# Designing an antibody against an Aliamphritea STAS domain-containing protein

The target is a STAS domain-containing protein from Aliamphritea, shown here as a sequence that may be one domain of it.

Target sequence: MAPFSCKPEAPDTLLLSGDLIFATAEHARQVTEARLAERTGRVVMDFSEISRVDSSALAFWLSCQRLAERNSLSLEAYNFPDEMVQMAELVGLSSSRIWK

Starting antibody, heavy and light variable domains, each numbered sequentially from its first residue: VH: QVQLPESGPRLVKPSETLSLTCSVSGESISNTKYLWTWIRQHPGKGLEWIGNIFPLGLTNYSPSLKTRLTISIDTSKNQFYLRLNSATAADTAVYYCARLIFAKTPSGKPYLRIDVWGQGTTVTVSS VL: DIVMTQSPLSLPVTPGEPASISCRSSQSLLRSNGNTSLDWYLQKPGQSPQLLIYLVSNRASGVPDRFSGSGSGTYFTLKISRVEAEDVGVYYCMQRLRASNTFGQGTKVEIK

Co-folded model of the target and the binder:
Amino acid sequence: MAPFSCKPEAPDTLLLSGDLIFATAEHARQVTEARLAERTGRVVMDFSEISRVDSSALAFWLSCQRLAERNSLSLEAYNFPDEMVQMAELVGLSSSRIWK
Amino acid sequence: QVQLPESGPRLVKPSETLSLTCSVSGESISNTKYLWTWIRQHPGKGLEWIGNIFPLGLTNYSPSLKTRLTISIDTSKNQFYLRLNSATAADTAVYYCARLIFAKTPSGKPYLRIDVWGQGTTVTVSS
Amino acid sequence: DIVMTQSPLSLPVTPGEPASISCRSSQSLLRSNGNTSLDWYLQKPGQSPQLLIYLVSNRASGVPDRFSGSGSGTYFTLKISRVEAEDVGVYYCMQRLRASNTFGQGTKVEIK
Repeated sequence: MAPFSCKPEAPDTLLLSGDLIFATAEHARQVTEARLAERTGRVVMDFSEISRVDSSALAFWLSCQRLAERNSLSLEAYNFPDEMVQMAELVGLSSSRIWK
Repeated sequence: QVQLPESGPRLVKPSETLSLTCSVSGESISNTKYLWTWIRQHPGKGLEWIGNIFPLGLTNYSPSLKTRLTISIDTSKNQFYLRLNSATAADTAVYYCARLIFAKTPSGKPYLRIDVWGQGTTVTVSS
Repeated sequence: DIVMTQSPLSLPVTPGEPASISCRSSQSLLRSNGNTSLDWYLQKPGQSPQLLIYLVSNRASGVPDRFSGSGSGTYFTLKISRVEAEDVGVYYCMQRLRASNTFGQGTKVEIK
């Protein structure tokens, strides 16, 4: 299990790394939401260093989107894992198309 | 073998909260290969999907029920729950819990299906 | 929500004869991965529903080959090549394309 981290990479970019699975997802949510709460405007979440994902990653992503909506953030995901795209499609979340 | 018995009060008064428990046995509710579902069947009518919950609590609700509906999960008890506020006679139904599985076709395409159903429990909303 | 409309709602049958049930969706059920998210369930009298066909045409484990599914886009058909007495019950189509899943109204198949 690779520990999750969320670090500022650029003024508007948060780099995500490690595993985003059942065991790590609550910690990932807490850390990432704290980072989002500090910000305004446009935020990019970069998934390029995420290694393992399961359906917990969708719960994580939705929590971030809900916080972004509450705080009027423009939240975008870069390098969204293909497995997450596939799962999002299956449960009807793909129509948002906010990942690249 | 996996079983999903439903339990809770069989009679609910109008305006009160309908509350049900699905107790999962033979499988961990935290297994992320699955997600968990409530479905109901009205007397003499068809099936209606109520909502899904993921192991970490992400929910998808039927739009017609969303304002009154809460689905929750307790992984330590291996249970998930249905709460439907402000019950009316229209909520009288047989309630099923069910398991959805994330799977792939032989060609590797992902899909979901319901692979296990509970036996159902009848809830009547009446004075 | 995607509306699922079944026809007929009641289907009296004679054993040994073919039967056909249609299901229409208010919008296409085709996913970007090429799958079409349309399943068929059978609820036999006194039982919970059980999966019959998934992704339009794939029979679930243990389902006899007299059952077949077909269709695309917004129109789907379940066929029984020769109805048997054990096939009575209510048949439902279900879509799972969006966050909200919906069933058709059901088709009650019964012996004449």

Every structure and every binding outcome below is computed from modelled interfaces, not measured in a laboratory.

## 1. Heavy Thr32Asp

The first substitution is heavy Thr32Asp, in CDR-H1. In the starting design, Thr32 packs against the target's Phe22 and Asp54 and hydrogen-bonds to Asp54. Aspartate is similar in size but brings a negative charge.

The predicted effect on binding is close to nil, so the baseline stays as it was. In the model the antibody shifts. Asp32 leaves Phe22 and Asp54, packs against Ala59, and makes a hydrogen bond from its own backbone to Ser55. Repulsion between two acids may explain why the Asp54 contact goes. Elsewhere, heavy Lys104 gains a salt bridge with the target's Glu83, which may help offset the losses.

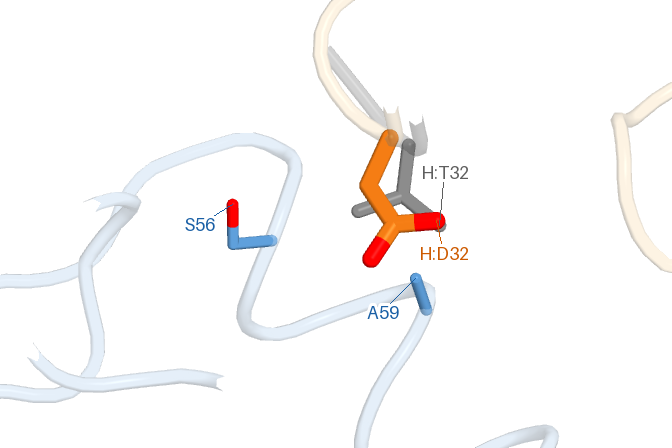
Heavy Thr32Asp, with the old side chain in gray, the new one in orange and the target's Ser56 and Ala59 in blue; the old binder is laid onto the new pose. These views use one predicted model apiece and draw its polar contacts as dashes; the text follows the consensus of the predictions, so the two can differ.

## 2. Heavy Phe102Ser

Heavy Phe102 sits in CDR-H3 and packs against the target's Met87, Leu90 and Val91, a greasy patch. This step replaces it with serine, which is small and polar.

The substitution is predicted to weaken binding severely, and the baseline is unchanged. The model no longer places the antibody with confidence, so there are no new contacts to interpret. A likely reason is that serine is too small and too polar to replace the hydrophobic surface that phenylalanine offers this patch.

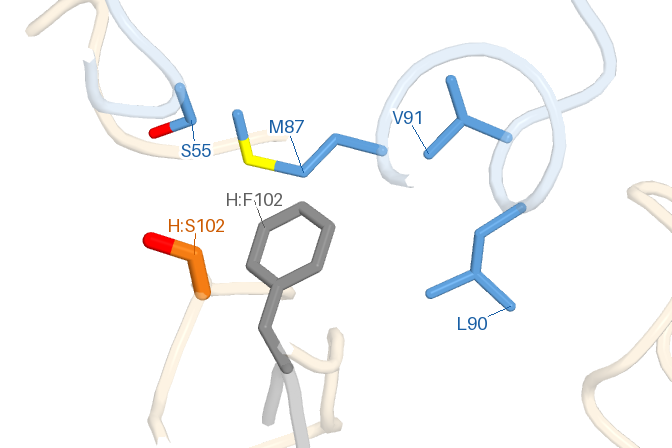
Heavy Phe102Ser beside the target's Ser55, Met87, Leu90 and Val91.

## 3. Heavy Leu112Phe

Further along CDR-H3, heavy Leu112 packs against the target's Leu90. Phenylalanine keeps the position hydrophobic but makes it bulkier and aromatic.

The predicted effect is strongly negative, and the baseline stays in place. Again the model gives no reliable placement. Since the new residue is still hydrophobic, the added bulk is the more likely problem.

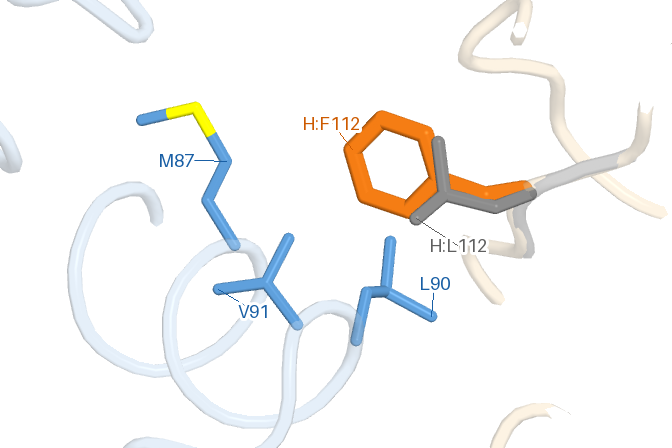
Heavy Leu112Phe near the target's Met87, Leu90 and Val91, with the variant laid onto the earlier design's pose.

## 4. Heavy Phe54Asp/Lys104Arg

Two heavy-chain substitutions arrive together. Phe54, in CDR-H2, packs against the target's Ser55, Leu58 and Val91, and becomes aspartate. Lys104, in CDR-H3, has no steady contact with the target and becomes arginine, keeping its positive charge.

The pair leaves predicted binding about where it was, and neither substitution is carried forward. Asp54 on the heavy chain has only a marginal contact with the target's Leu62. Arg104 forms a salt bridge with Glu83 and hydrogen-bonds to the backbone of Val53. The antibody also shifts, bringing heavy Leu35 against Val91. The new polar contacts may compensate for the lost hydrophobic ones, but the pair cannot show what either substitution does alone.

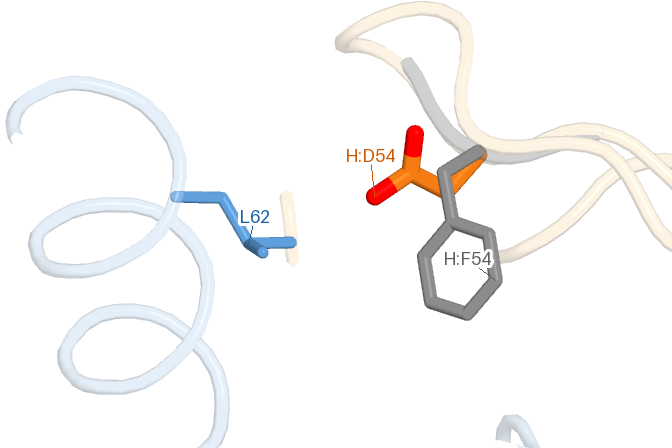
Heavy Phe54Asp near the target's Leu62, with the old binder laid onto the new pose.

## 5. Heavy Phe102Leu/light Ala99Tyr

This step returns to heavy Phe102 and its patch of Met87, Leu90 and Val91, now trying leucine, which is smaller than phenylalanine but still hydrophobic. With it comes light Ala99Tyr in CDR-L3, where the alanine has only slight contact with the target's Val91 and Gly92.

The double variant is a better predicted binder, and both substitutions enter the baseline. Leu102 packs against Ser55 and Met87, while light Tyr99 packs against Gly92. The pose shifts too: heavy Thr32 trades Phe22 and Asp54 for Ser55, with a hydrogen bond, and heavy Leu35 reaches Val91. Tyrosine's larger surface plausibly helps at a spot alanine hardly fills, though the gain belongs to the pair.

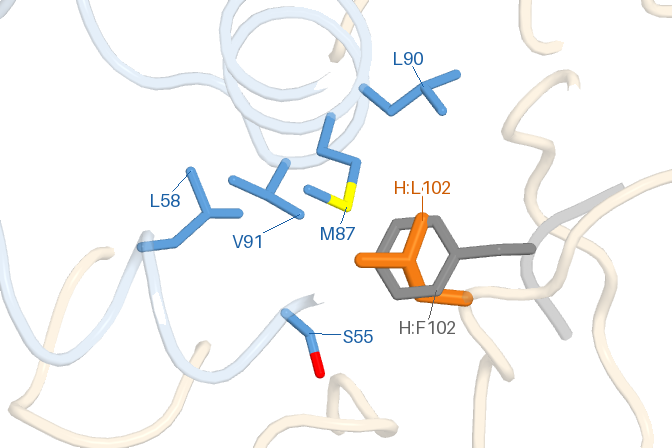
Heavy Phe102Leu with the target's Ser55, Leu58, Met87, Leu90 and Val91.

## 6. Heavy Leu58Phe/Pro110Trp

In the updated baseline, heavy Leu58 of CDR-H2 packs against the target's Val91 and Leu93, and heavy Pro110 of CDR-H3 packs against Gln86 and Met87. Both become large aromatics: Leu58Phe and Pro110Trp.

Predicted binding is essentially unchanged, so the baseline keeps Leu58 and Pro110. Phe58 packs against Gly92 and Leu93. Trp110 packs against Asp54, Glu83 and Met87 and hydrogen-bonds to Glu83. Meanwhile, heavy Thr32 loses its contacts with Ser55. The broader aromatic contacts may be paid for by that loss.

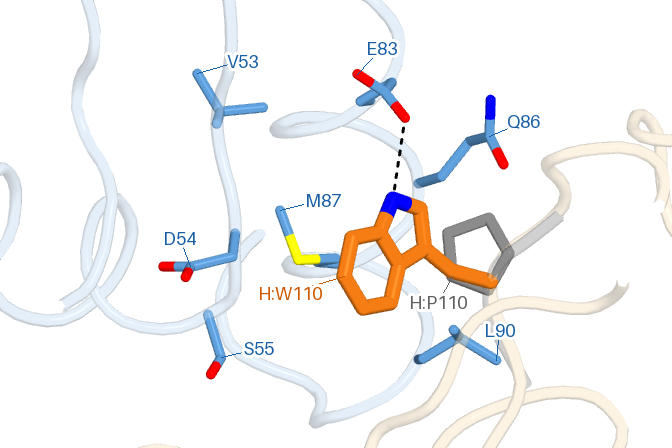
Heavy Pro110Trp among the target's Val53, Asp54, Ser55, Glu83, Gln86, Met87 and Leu90.

## 7. Heavy Leu56Phe

Heavy Leu56, in CDR-H2, packs against the target's Ala59 and Leu62. The substitution is phenylalanine, hydrophobic but bulkier.

It is predicted to impair binding badly, and the baseline does not move. Phe56 keeps Ala59 but loses Leu62, and heavy Thr32 again loses Ser55. The aromatic ring is probably too bulky to settle where leucine does.

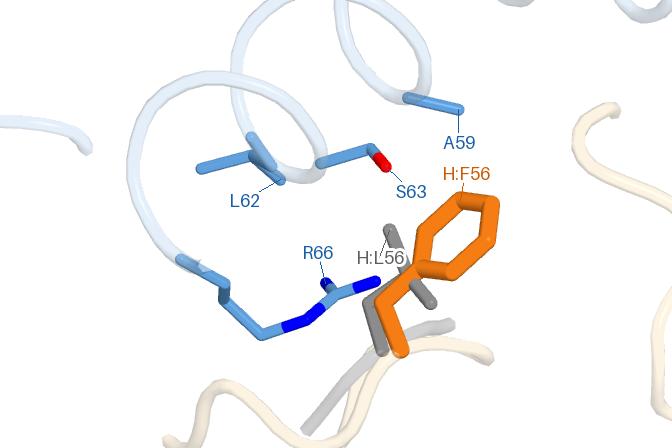
Heavy Leu56Phe near the target's Ala59, Leu62, Ser63 and Arg66.

## 8. Heavy Leu35Phe/Leu112Phe

Here heavy Leu35 of CDR-H1, which packs against the target's Val91, and heavy Leu112, which packs against Leu90, both become phenylalanine.

The pair is a poorer predicted binder, and the baseline holds. Phe35 packs against Ser55, Met87 and Leu90, and Phe112 against Gln86, Met87 and Leu90. These contacts are broader than before, yet the antibody has shifted: heavy Thr32 swaps Ser55 for Phe22 and Asp54, and heavy Leu56 loses Leu62. Two added rings may simply be too bulky for the preferred placement.

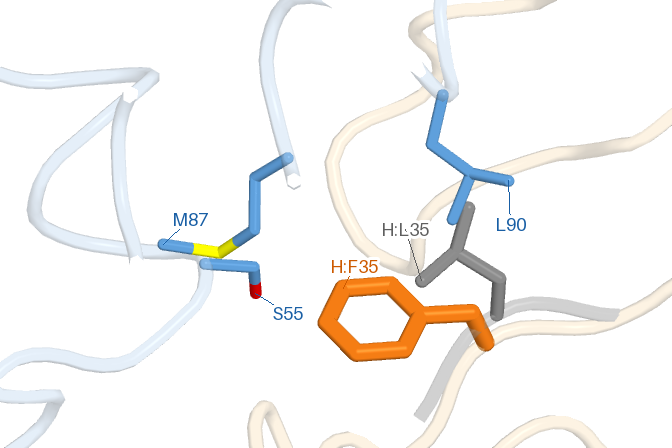
Heavy Leu35Phe near the target's Ser55, Met87 and Leu90, with the old binder laid onto the new pose.

## 9. Heavy Leu35Val/Leu58Val

Two leucines now become valine, which is hydrophobic but shorter. Heavy Leu35 packs against the target's Val91, and heavy Leu58 against Val91 and Leu93.

The predicted effect is strongly negative, and both leucines stay. No dependable placement survives for either valine. Shorter side chains may leave this hydrophobic area poorly filled, but the pair does not show which loss matters more.

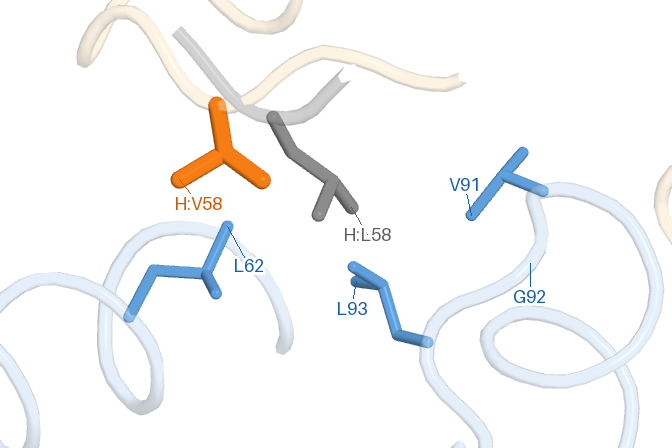
Heavy Leu58Val near the target's Leu62, Val91, Gly92 and Leu93.

## 10. Light Arg31Phe

Light Arg31, in CDR-L1, packs against the target's Leu90. Phenylalanine removes its positive charge and puts an aromatic ring in its place.

This single substitution is predicted to strengthen binding, and it joins the baseline. Phe31 packs against Gln86, Glu89 and Leu90. Light Ser32 gains a hydrogen bond to Glu89, and heavy Thr32 one to Ser56. A hydrophobic ring probably suits Leu90 better than a charged side chain does.

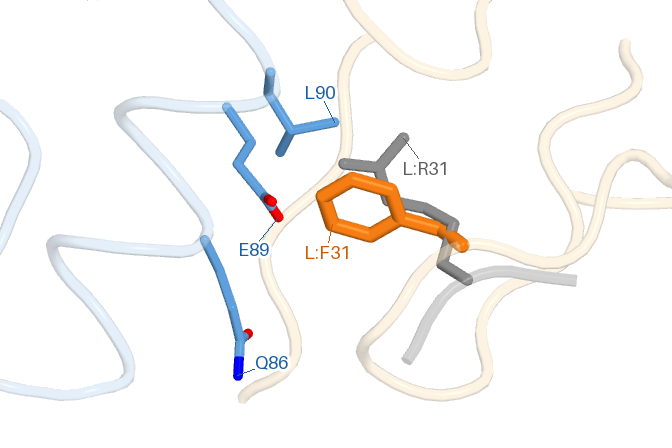
Light Arg31Phe with the target's Gln86, Glu89 and Leu90.

## 11. Heavy Leu58Val

Heavy Leu58Val is now tried alone. The leucine still packs against the target's Val91 and Leu93.

It is predicted to weaken binding, so Leu58 remains in the baseline. Val58 packs against Leu62 instead, and heavy Thr32 loses its hydrogen bond to Ser55. The shorter side chain probably cannot hold leucine's contacts with Val91 and Leu93.

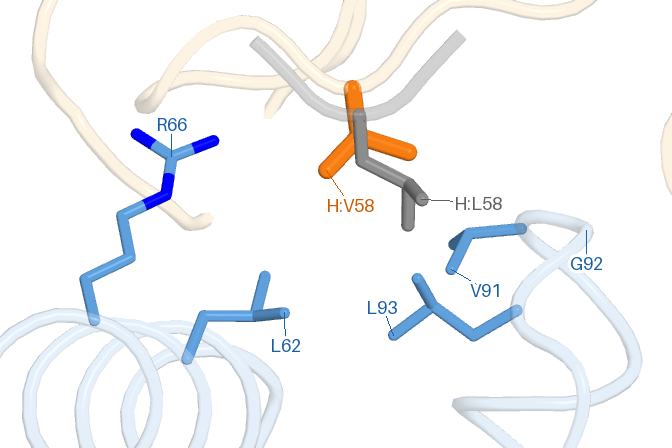
Heavy Leu58Val near the target's Leu62, Arg66, Val91, Gly92 and Leu93.

## 12. Heavy Asn60Tyr/Pro110Asn

Heavy Asn60, in CDR-H2, hydrogen-bonds to the backbone of the target's Val91. Heavy Pro110 packs against Glu83, Gln86 and Met87. They become tyrosine and asparagine.

Together they make a far poorer predicted binder, and neither is kept. Tyr60 has no steady contact with the target. Asn110 hydrogen-bonds to Glu83 but packs only against Met87. Heavy Leu58 loses Val91, and light Asn33 loses Gln86. Losing the Asn60 hydrogen bond may contribute, though the two substitutions cannot be separated.

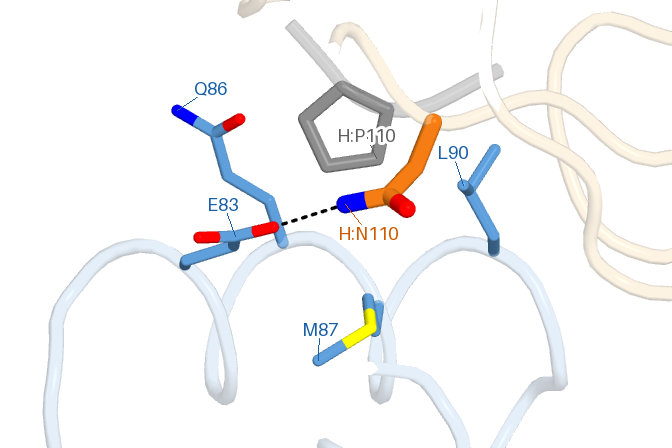
Heavy Pro110Asn near the target's Glu83, Gln86, Met87 and Leu90.

## 13. Heavy Leu56Phe

Heavy Leu56Phe is tested again, now with light Phe31 in the baseline. Leu56 packs against the target's Ala59 and Leu62, and its backbone hydrogen-bonds to Arg66.

Once more, binding is predicted to suffer greatly, and Leu56 stays. Phe56 retains only Ala59, while heavy Thr32 loses its contacts with Ser55 and its hydrogen bond to the backbone of Ser56. Excess bulk remains the likeliest explanation.

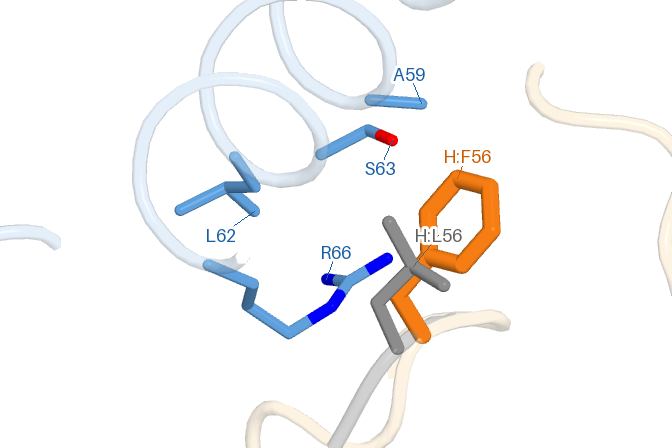
Heavy Leu56Phe, on the updated baseline, near the target's Ala59, Leu62, Ser63 and Arg66.

## 14. Heavy Leu56Met/light Asn33Ile

The same leucine, with the same contacts, now becomes methionine, which is longer and more flexible. Alongside it, light Asn33 of CDR-L1, which packs against the target's Gln86 and hydrogen-bonds to it, becomes isoleucine.

The pair is predicted to weaken binding drastically, leaving the baseline intact. Neither new residue has a trustworthy position. Isoleucine's side chain cannot hydrogen-bond to Gln86, a plausible part of the loss, but the share due to each substitution is unknown.

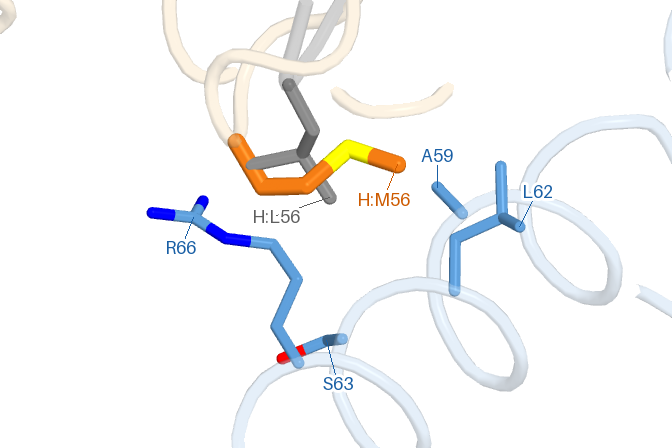
Heavy Leu56Met near the target's Ala59, Leu62, Ser63 and Arg66.

## 15. Light Arg96Leu

Light Arg96, in CDR-L3, has no steady contact with the target. Leucine removes its charge and shortens it.

The predicted effect is positive, and Leu96 enters the baseline. The contacts do not explain why: Leu96 comes only marginally near Leu90, while heavy Thr32 loses its hydrogen bond to Ser56 and light Ser32 loses its own to Glu89.

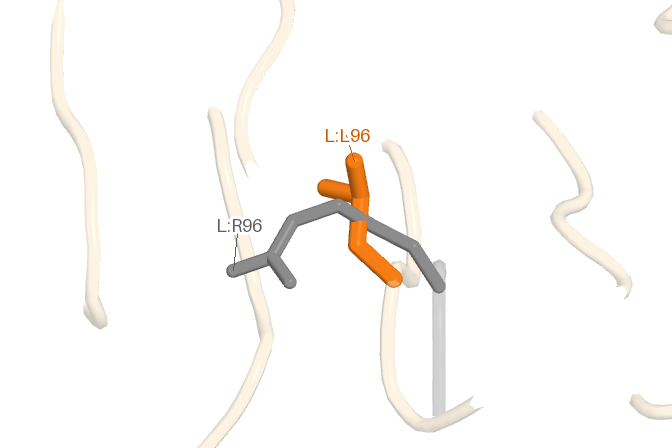
Light Arg96Leu, with no target residue close enough to be drawn.

## 16. Heavy Leu112Tyr/light Asn33Phe

Heavy Leu112, packed against the target's Leu90, becomes tyrosine. Light Asn33, which packs against Gln86 and hydrogen-bonds to it, becomes phenylalanine.

This pair is a much poorer predicted binder, and the baseline stands. Tyr112 packs against Gln86, Met87 and Leu90, and Phe33 against Asp82, Val85 and Gln86, but the antibody shifts and heavy Thr32 exchanges Ser55 for Asp54. Added bulk at both positions may disfavor the earlier placement, and Phe33 cannot replace asparagine's side-chain hydrogen bond.

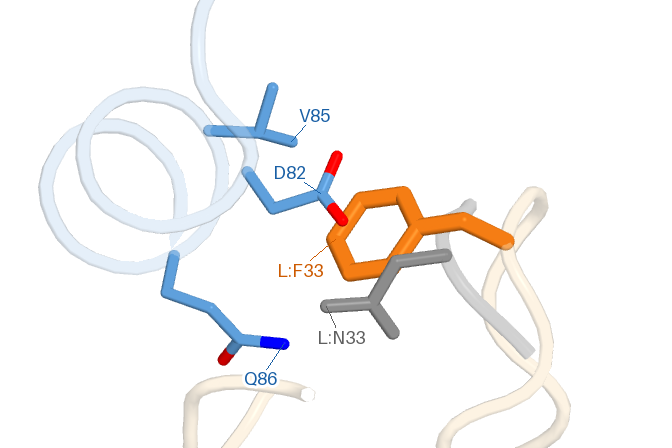
Light Asn33Phe near the target's Asp82, Val85 and Gln86, with the old binder laid onto the new pose.

## The best design

The best design is the baseline after step 15. It carries heavy Phe102Leu with light Ala99Tyr, Arg31Phe and Arg96Leu, and is predicted to bind far more strongly than the starting antibody.

Final antibody, heavy and light variable domains: VH: QVQLPESGPRLVKPSETLSLTCSVSGESISNTKYLWTWIRQHPGKGLEWIGNIFPLGLTNYSPSLKTRLTISIDTSKNQFYLRLNSATAADTAVYYCARLILAKTPSGKPYLRIDVWGQGTTVTVSS VL: DIVMTQSPLSLPVTPGEPASISCRSSQSLLFSNGNTSLDWYLQKPGQSPQLLIYLVSNRASGVPDRFSGSGSGTYFTLKISRVEAEDVGVYYCMQLLRYSNTFGQGTKVEIK

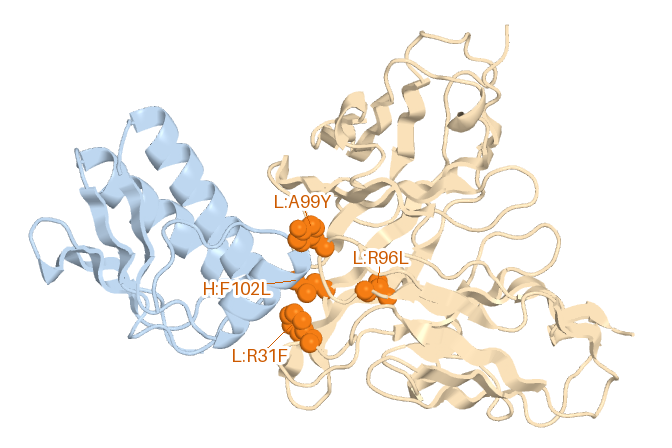
The whole final complex, with the target in pale blue, the binder in pale orange and the changed side chains as orange spheres.

## What this target wants from a binder

The predictions favor a hydrophobic core of well-sized side chains. Heavy Leu56 faces the target's Ala59 and Leu62, and phenylalanine fails there twice. Heavy Leu58 meets Val91 and Leu93; valine alone is worse, while phenylalanine is tolerated alongside Trp110. Heavy Leu112 meets Leu90, and every aromatic tried there accompanies a loss, once as the only change. Heavy Leu35, against Val91, also looks worth keeping, though it was only changed in pairs.

At heavy 102, near Met87 and Leu90, a hydrophobic residue is favored and serine is not. Leucine's own advantage over phenylalanine is unproven, because it came with light Tyr99. On the light chain, Phe31 is the clearest gain, covering Leu90 beside Gln86 and Glu89. Leu96 also helps, for reasons the contacts leave open.

Polar residues matter around this core. Heavy Asn60 hydrogen-bonds to the backbone of Val91 and light Asn33 to Gln86; both seem best kept, though their replacements were never tested alone. In the final model, heavy Lys104 pairs with Glu83 and light Arg98 with Glu89, so positive charge suits those spots. Heavy Thr32 hydrogen-bonds to Ser55 in the final model, yet aspartate was neutral there in the starting design.

What the predictions advise against is extra bulk at heavy 56 and 112, trimming heavy Leu58, and a small polar residue at heavy 102. More contacts alone are no guarantee: several variants gain them and are still predicted to bind less well.